Mutating a minibinder against a type 12 methyltransferase

A tryptophan, the bulkiest residue at the site, sat on one helix of the target, a type 12 methyltransferase from Actinomycetota. The site also took in a second, leucine-bearing helical stretch and several arginines. All structures and binding outcomes here were a prediction model's plausible guesses, never measurements.

Target sequence: MTTDDGPIAKQTTYYENSRPEIVAALPRPLGAVLDVGCGAGNVGASVRDAGATRVVGVEYVPEQAERARSLLDRVITGPVEAAFGELADERFDTILCLDVLEHLVDPEAVLRNLRELAAPGAHIQISVPNARHVSLAWDLLVRGTFGYTEHGHRDNTHLRWFTRSDIVAAAERAGWKVQRVSHPPLTRTRQLDRLTRGRSTEFTVGQWYVLAQRSVG

Starting binder: SDEEFEARAVALLTLAVRALMLYLSPPLRRVARAVIRAARRRGMTAGYRVARREARSGRFAGSPRLAREMQALLELVEFMYDEYEKQRAWRRRQ

In silico complex, binder last:
């Protein structure tokens, strides 16, 4: 088994990572924060330390949700779709949706419902695996397979796939105006990225980070 | 078959390297072509070895522009080769 611990490995790194590069890049003030798929609460705790006034989490895995309760102001255990009613009276200035949408049957509907929980001017920070990563092209074009695995881009828990353009379009159709698309820091392809003026990242980055603002209207 | 796997891997490398050639100066286009030629004749490892040998040679060290182009070509070939090695290892375990 390969144990590639890149951005698509979800086990230990996914639930325990505080994601400091994401927290640092969030627009201020953070205000009230909703952390969809909060895991054990590490990212939520980081946004609290960064000045959030309230942090509410939603987490599907009960053991992780219980751990998050010691760190966050409120945690709802269960799928995010079931949480919208419980959150109907709250409004959030910042919404985190990190490594969540790929696990949902209807991610665009969830993005639309999250917009309804957003305060005016609120931001959402999304993170999804990059479906255009070269490893998928190798599997399809060289091996002739699109089979699912226990880890990586085709993790068997993934239900949806996003290229950069797909996630941008889905967010915009759901009423979010995309302001920034970024990715984790490059380590092995910096000169390639520079020479191609960013075009190679479509194939070399494992994750897309999308920051969007609630659209007017 | 192993032969089909290798040919498809070489085809994918060739596509990627040819796309990069659009950004390369003529000396580096010649290196890129040598990478492709070696891969087509002797397989992925041969293409990879050409890129590494050229990068190690220092032939382009006197020009910052050409040195950066050589490094970008090496990064692409290494990135593709690392994926090829992972795929080859997985295939052999089948």
């Amino acid at each position: 088994m390969t144990t590639d611990d890149g951005p698509i490995a979800k086990q230990t790194t996914y639930y325990e990572n505080s994601r400091p590069e994401i927290v640092a890049a969030l627009p201020r003030p953070l205000g009230a924060v909703l952390d969809v798929g909060c895991g054990a609460g590490n990212v939520g705790a980081s946004v609290r330390d960064a000045g959030a006034t309230r942090v509410v989490g939603v987490e599907y895995v009960p053991e992780q949700a219980e751990r998050a309760r010691s760190l966050l102001d409120r945690v709802i255990t269960g799928p995010v779709e079931a949480a919208f009613g419980e959150l109907a009276d709250e409004r959030f200035d910042t919404i985190l949706c990190l490594d969540v949408l790929e696990h949902l049957v209807d991610p665009e509907a969830v993005l639309r419902n999250l917009r309804e929980l957003a305060a005016p001017g609120a931001h959402i920070q999304i993170s999804v695996p990059n479906a255009r990563h070269v490893s998928l092209a190798w599997d399809l074009l060289v091996r002739g397979t699109f089979g699912y695995t226990e880890h990586g881009h085709r993790d068997n828990t993934h239900l949806r796939w996003f290229t950069r353009s797909d996630i941008v379009a889905a967010a915009e159709r759901a009423g979010w105006k995309v302001q920034r698309v970024s990715h984790p820091p490059l380590t092995r392809t910096r000169q390639l990225d520079r020479l191609t003026r960013g075009r190679s990242t479509e194939f070399t980055v494992g994750q897309w980070y999308v920051l969007a603002q609630r659209s007017v209207g | 078959s192993d032969e089909e796997f290798e040919a498809r891997a070489v085809a994918l490398l060739t596509l990627a390297v040819r796309a990069l050639m659009l950004y390369l100066s003529p000396p580096l286009r010649r290196v890129a072509r040598a990478v492709i030629r070696a891969a087509r004749r002797r397989g992925m490892t041969a293409g990879y070895r050409v890129a590494r040998r050229e990068a190690r040679s220092g032939r382009f060290a006197g020009s910052p522009r050409l040195a950066r182009e050589m490094q970008a070509l090496l990064e692409l070939v290494e990135f593709m080769y690392d994926e090829y090695e992972k795929q080859r290892a997985w295939r052999r375990r089948q």

The 94-residue binder faced the site with its first and fourth helices. Each candidate was made from the parent, meaning the best design up to that point, and compared with it.

Candidate 1. Binder leucine 20 went to phenylalanine, and phenylalanine 79 to alanine. Leu20, in the first helix, had rested on target Leu192 and Leu195, and Phe79, in the fourth, on target Val134, Thr189 and Thr204. Predicted binding under the pair was impaired. No reliable pose emerged. The new ring may have crowded the leucines, or alanine may have left a hollow, but the two effects could not be separated.

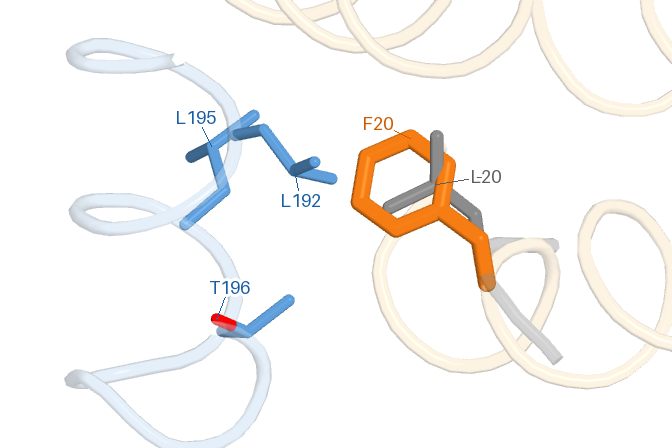
Binder leucine 20 to phenylalanine near target Leu192, Leu195 and Thr196, with the old side chain gray, the new one orange and target residues blue. Here and below, any dashes link polar atoms that lie close in one sampled model; the discussion ignores those that don't recur across predictions.

Candidate 2. Binder alanine 72, in the fourth helix, went to valine. Its methyl group had lain against target Gln191 and Leu195. The valine variant looked, in the prediction, like a far worse binder than the parent. The model could not place it with confidence, perhaps because the helices met too closely here for a branched side chain.

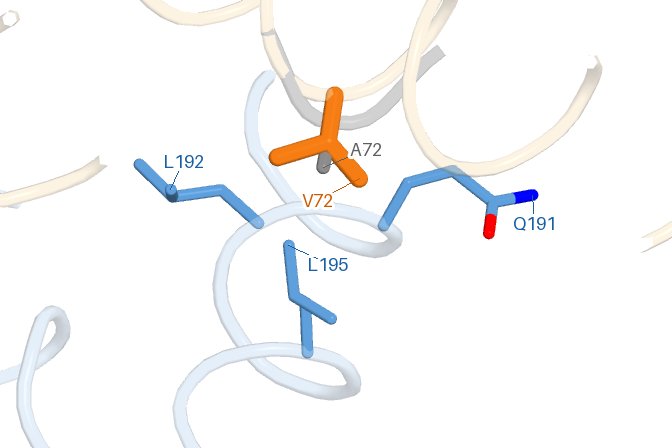
Binder alanine 72 to valine, with target Gln191, Leu192 and Leu195.

Candidate 3. In the binder's fourth helix, glutamate 78 went to leucine and tyrosine 84 to leucine. Glu78 had only grazed target Arg188, while Tyr84 had leaned on the target's tryptophan, Trp138. All told, this variant was predicted to bind more weakly. Leu78 made no lasting contact, Leu84 still met Trp138, and binder Arg8 gained a hydrogen bond to the backbone of target Val142. Losing either an aromatic partner for the tryptophan or a negative charge near the arginine could have been the cost.

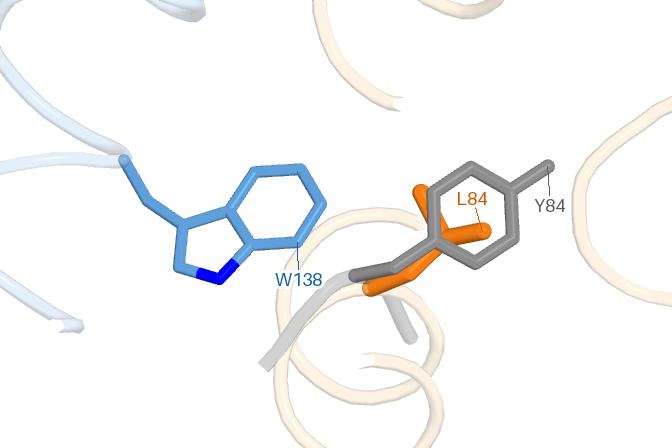
Binder tyrosine 84 to leucine, beside target Trp138.

Candidate 4. Binder leucine 12 went to isoleucine, and leucine 76 to asparagine. From the first helix, Leu12 had touched target Trp138 and Val142; from the fourth, Leu76 had touched target Leu192. Given both mutations, the binder was expected to bind worse. Its placement was uncertain. A polar amide is a poor partner for leucine, and isoleucine branches closer to the backbone than leucine does, so either change might have disturbed the packing.

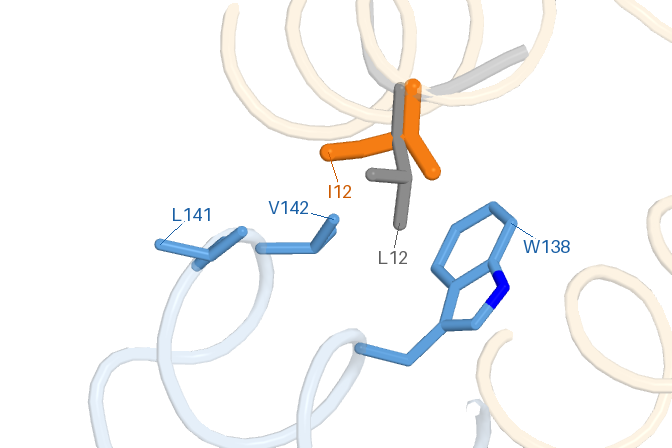
Binder leucine 12 to isoleucine, with target Trp138, Leu141 and Val142.

Candidate 5. Binder alanine 72, still against target Gln191 and Leu195, went to isoleucine. Here the mutation sharply lowered predicted binding. As with valine, no trustworthy pose was found. Both results suggested that this spot had little room for added bulk, even hydrophobic bulk.

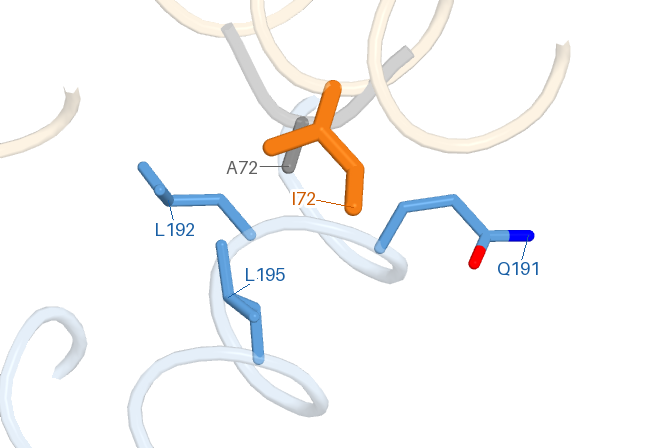
Binder alanine 72 to isoleucine, with target Gln191, Leu192 and Leu195.

Candidate 6. Binder glutamate 75, in the fourth helix, went to threonine. The glutamate had lain along target Arg188, Thr189 and Gln191 and hydrogen-bonded to the backbone of Arg190, Gln191 and Leu192. When threonine was put in, computed affinity fell steeply. The complex had no dependable arrangement. Backbone NH groups exposed at the start of a helix, as these probably were, suit a carboxylate, and threonine was likely too short and lacked the charge to cap them.

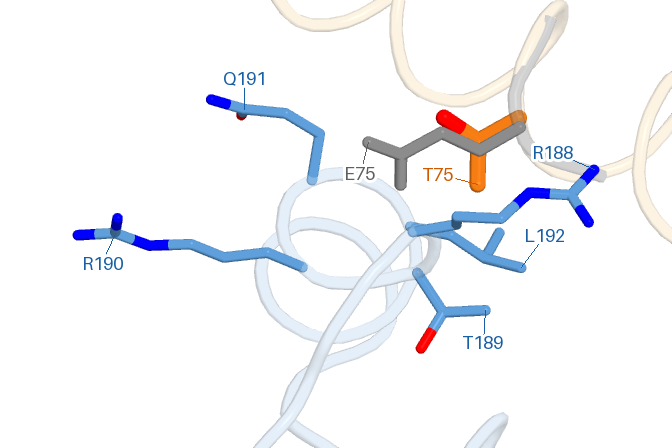
Binder glutamate 75 to threonine, beside target Arg188 through Leu192.

Candidate 7. Binder methionine 70, a fourth-helix residue with no persistent target contact, went to glutamine. Predicted binding under this mutation was essentially preserved. Gln70 also stayed clear of the target, which presumably explained the indifference. The parent was kept.

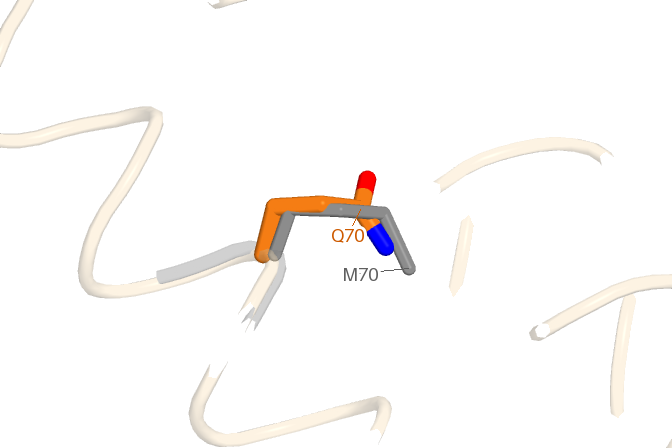
Binder methionine 70 to glutamine, with no target residue near enough to draw.

Candidate 8. Binder glutamine 87, late in the fourth helix, went to aspartate. It had touched target Trp138 and Arg143 and hydrogen-bonded to Asp139 and Arg143. The aspartate variant looked like a far better binder than the parent in the model. Asp87 gave up Trp138 and Asp139 but formed a salt bridge with Arg143. Binder Arg8 gained a hydrogen bond to the backbone of target Val142, while binder Trp90 left Arg143. A short polar side chain apparently suited the arginine, with opposite charge a plausible help. This candidate became the parent.

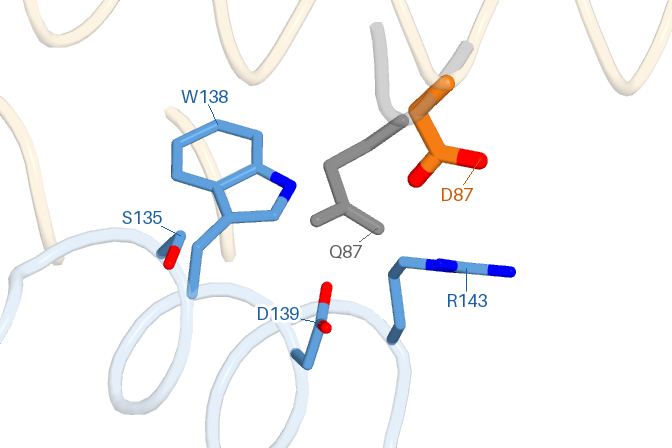
Binder glutamine 87 to aspartate, with target Ser135, Trp138, Asp139 and Arg143.

Candidate 9. Binder leucine 76 went to arginine, and glutamate 83 to aspartate. Leu76 had met target Leu192; Glu83, two turns along, had lain on target Ser135 and Trp138, near the like charge of Asp139. All told, the variant was predicted to bind much more weakly. No convincing pose resulted. Arginine may have forced a charge into hydrophobic packing, and the shorter aspartate may have lost its reach to Trp138.

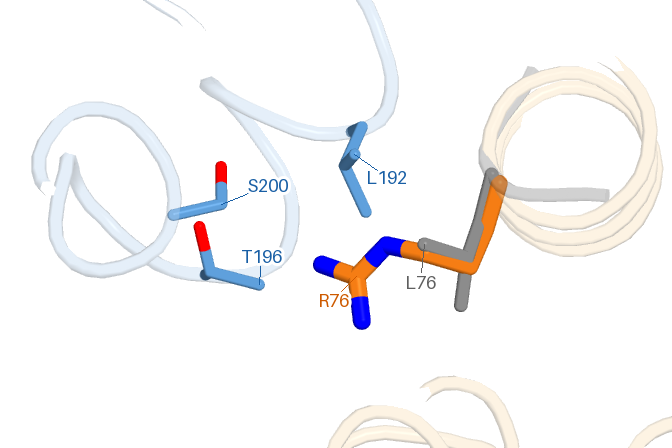
Binder leucine 76 to arginine, laid onto the parent's pose, with target Leu192, Thr196 and Ser200.

Candidate 10. In the binder's first helix, leucine 12 went to asparagine and tyrosine 23 to leucine. Leu12 had covered target Trp138 and Val142, and Tyr23 target Leu195 and Thr196. Given this pair, the binder was expected to bind far worse. Asn12 touched Leu141 and Val142 but not Trp138, which binder Phe5 now reached. Leu23 kept both of the tyrosine's partners. An amide on a greasy surface seemed a likely liability, though losing the ring at 23 could also have mattered.

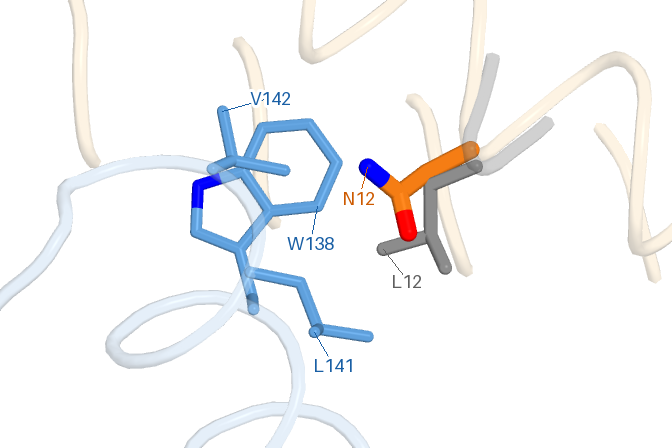
Binder leucine 12 to asparagine, with target Trp138, Leu141 and Val142.

Candidate 11. Binder glutamate 75, the partner of the target backbone from Arg190 to Leu192, went to tyrosine. Here the mutation greatly lowered modelled binding. The binder could not be positioned reliably. Tyrosine had length, but a bulky neutral ring with one hydroxyl probably could not reproduce the carboxylate's hydrogen bonds.

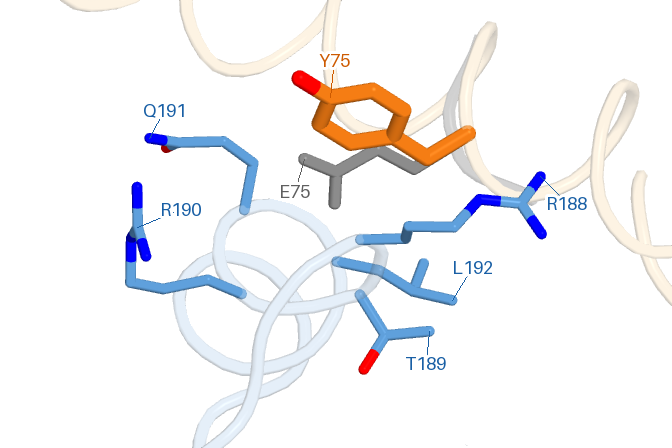
Binder glutamate 75 to tyrosine, beside target Arg188 through Leu192.

Candidate 12. Binder tyrosine 23 went to phenylalanine, and lysine 86 to alanine. Tyr23 had rested on target Leu195 and Thr196, while Lys86, in the fourth helix, had just brushed target Asp5. When both were put in, predicted affinity roughly held. Phe23 kept those partners and added Arg199, and Ala86 had no stable contact. Neither the hydroxyl nor the lysine seemed to contribute much, and the parent was unchanged.

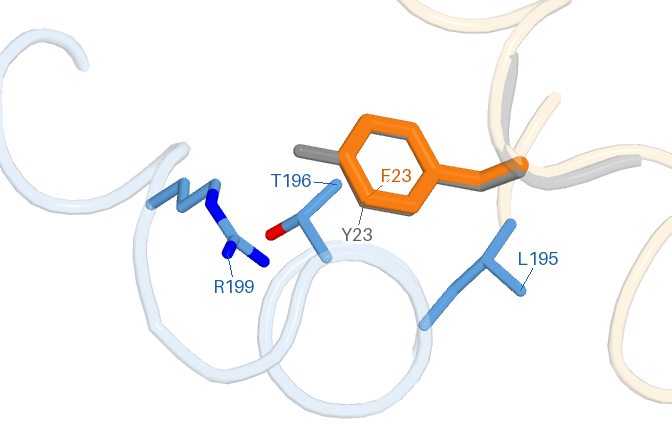
Binder tyrosine 23 to phenylalanine, with target Leu195, Thr196 and Arg199.

Candidate 13. Binder glutamate 75 went to leucine, and glutamate 83 to aspartate. The former had bonded to the target backbone from Arg190 to Leu192, and the latter had touched target Ser135 and Trp138. Predicted binding under the pair was severely impaired. The model settled on no credible pose. Leucine's side chain cannot hydrogen-bond, which fitted the earlier losses at 75, but Asp83 was never tested alone and may have contributed.

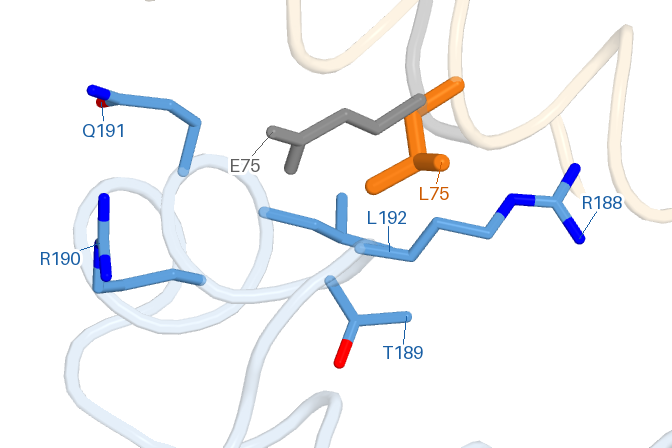
Binder glutamate 75 to leucine, beside target Arg188 through Leu192.

Candidate 14. Binder alanine 9 went to glutamine, and arginine 68 to phenylalanine. Ala9, in the first helix, had touched target Trp138; Arg68, in the fourth, had lain against the like-charged target Arg194. The variant looked like a worse binder than the parent in the prediction. Gln9 added target Val142, and Phe68 met Gln191, Arg194 and Leu195. Elsewhere, binder Leu12 reached target Leu141 and Trp90 regained Arg143, while binder Phe79 lost its packing with Arg188 and Asp87 with Arg143. With a repulsion removed and new packing made, the contacts did not readily explain the decline.

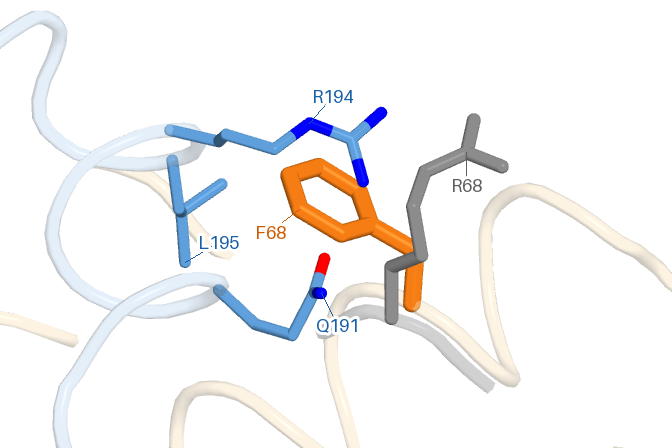
Binder arginine 68 to phenylalanine, with target Gln191, Arg194 and Leu195.

Candidate 15. Binder phenylalanine 79 went to leucine, and aspartate 87 to serine. Phe79 had touched target Val134, Arg188, Thr189 and Thr204, and Asp87 had formed the salt bridge with target Arg143. All told, this variant was predicted to bind more strongly. Leu79 kept only Val134, Ser87 hydrogen-bonded to Arg143, and binder Trp90 settled against target Arg143 and Thr145. Neither mutation could be credited alone, but the ring at 79 and the charge at 87 both appeared dispensable. Both mutations were carried forward.

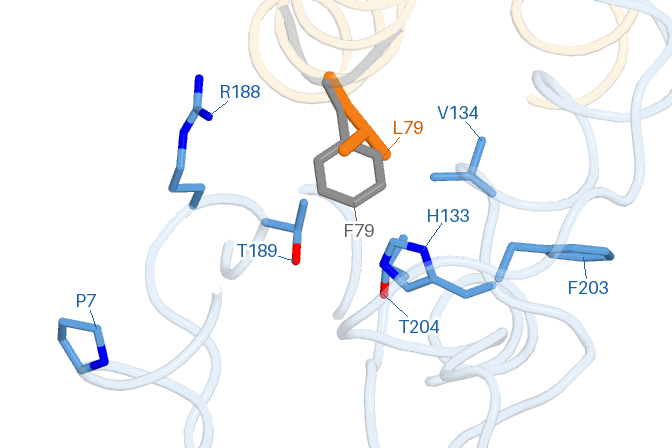
Binder phenylalanine 79 to leucine, with target Val134, Arg188, Thr189 and Thr204 among its surroundings.

Candidate 15 was the best design overall, with a confidently modelled interface and far better predicted binding than the start. Its net changes were phenylalanine 79 to leucine and glutamine 87 to serine.

Final binder: SDEEFEARAVALLTLAVRALMLYLSPPLRRVARAVIRAARRRGMTAGYRVARREARSGRFAGSPRLAREMQALLELVELMYDEYEKSRAWRRRQ

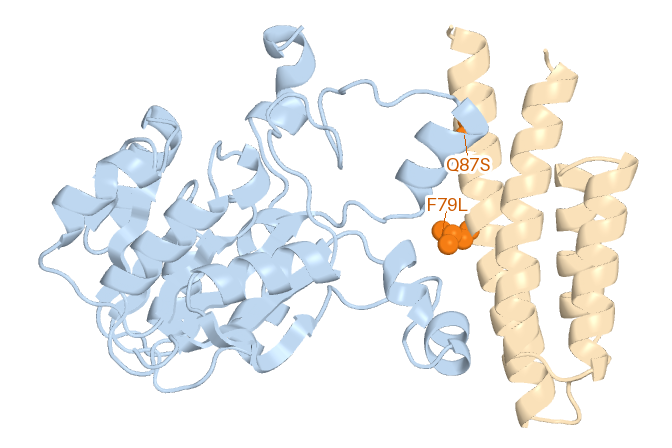
The final complex, with the target pale blue, the binder pale orange and the side chains that differ from the start as orange spheres.

The predictions favored a binder that covered two hydrophobic patches on this target and met the polar groups beside them. On the target's Leu192 and Leu195 side, the clearest preferences were binder Glu75, bonding to the backbone from Arg190 to Leu192, and a small alanine at 72. Leucines at 20 and 76 and either tyrosine or phenylalanine at 23 completed that patch. Target Trp138 and Val142 were covered by binder Phe5, Ala9, Leu12, Met80, Glu83 and Tyr84, while leucine at 79 sufficed against Val134. Target Arg143 favored a short polar partner at 87, aspartate or serine, and Arg188 paired with binder Asp82.

The predictions argued most firmly against branched bulk at 72 and against replacing the carboxylate at 75. On the weaker evidence of paired mutations, they also disfavored polar residues at 12 and 76 and a shorter side chain at 83.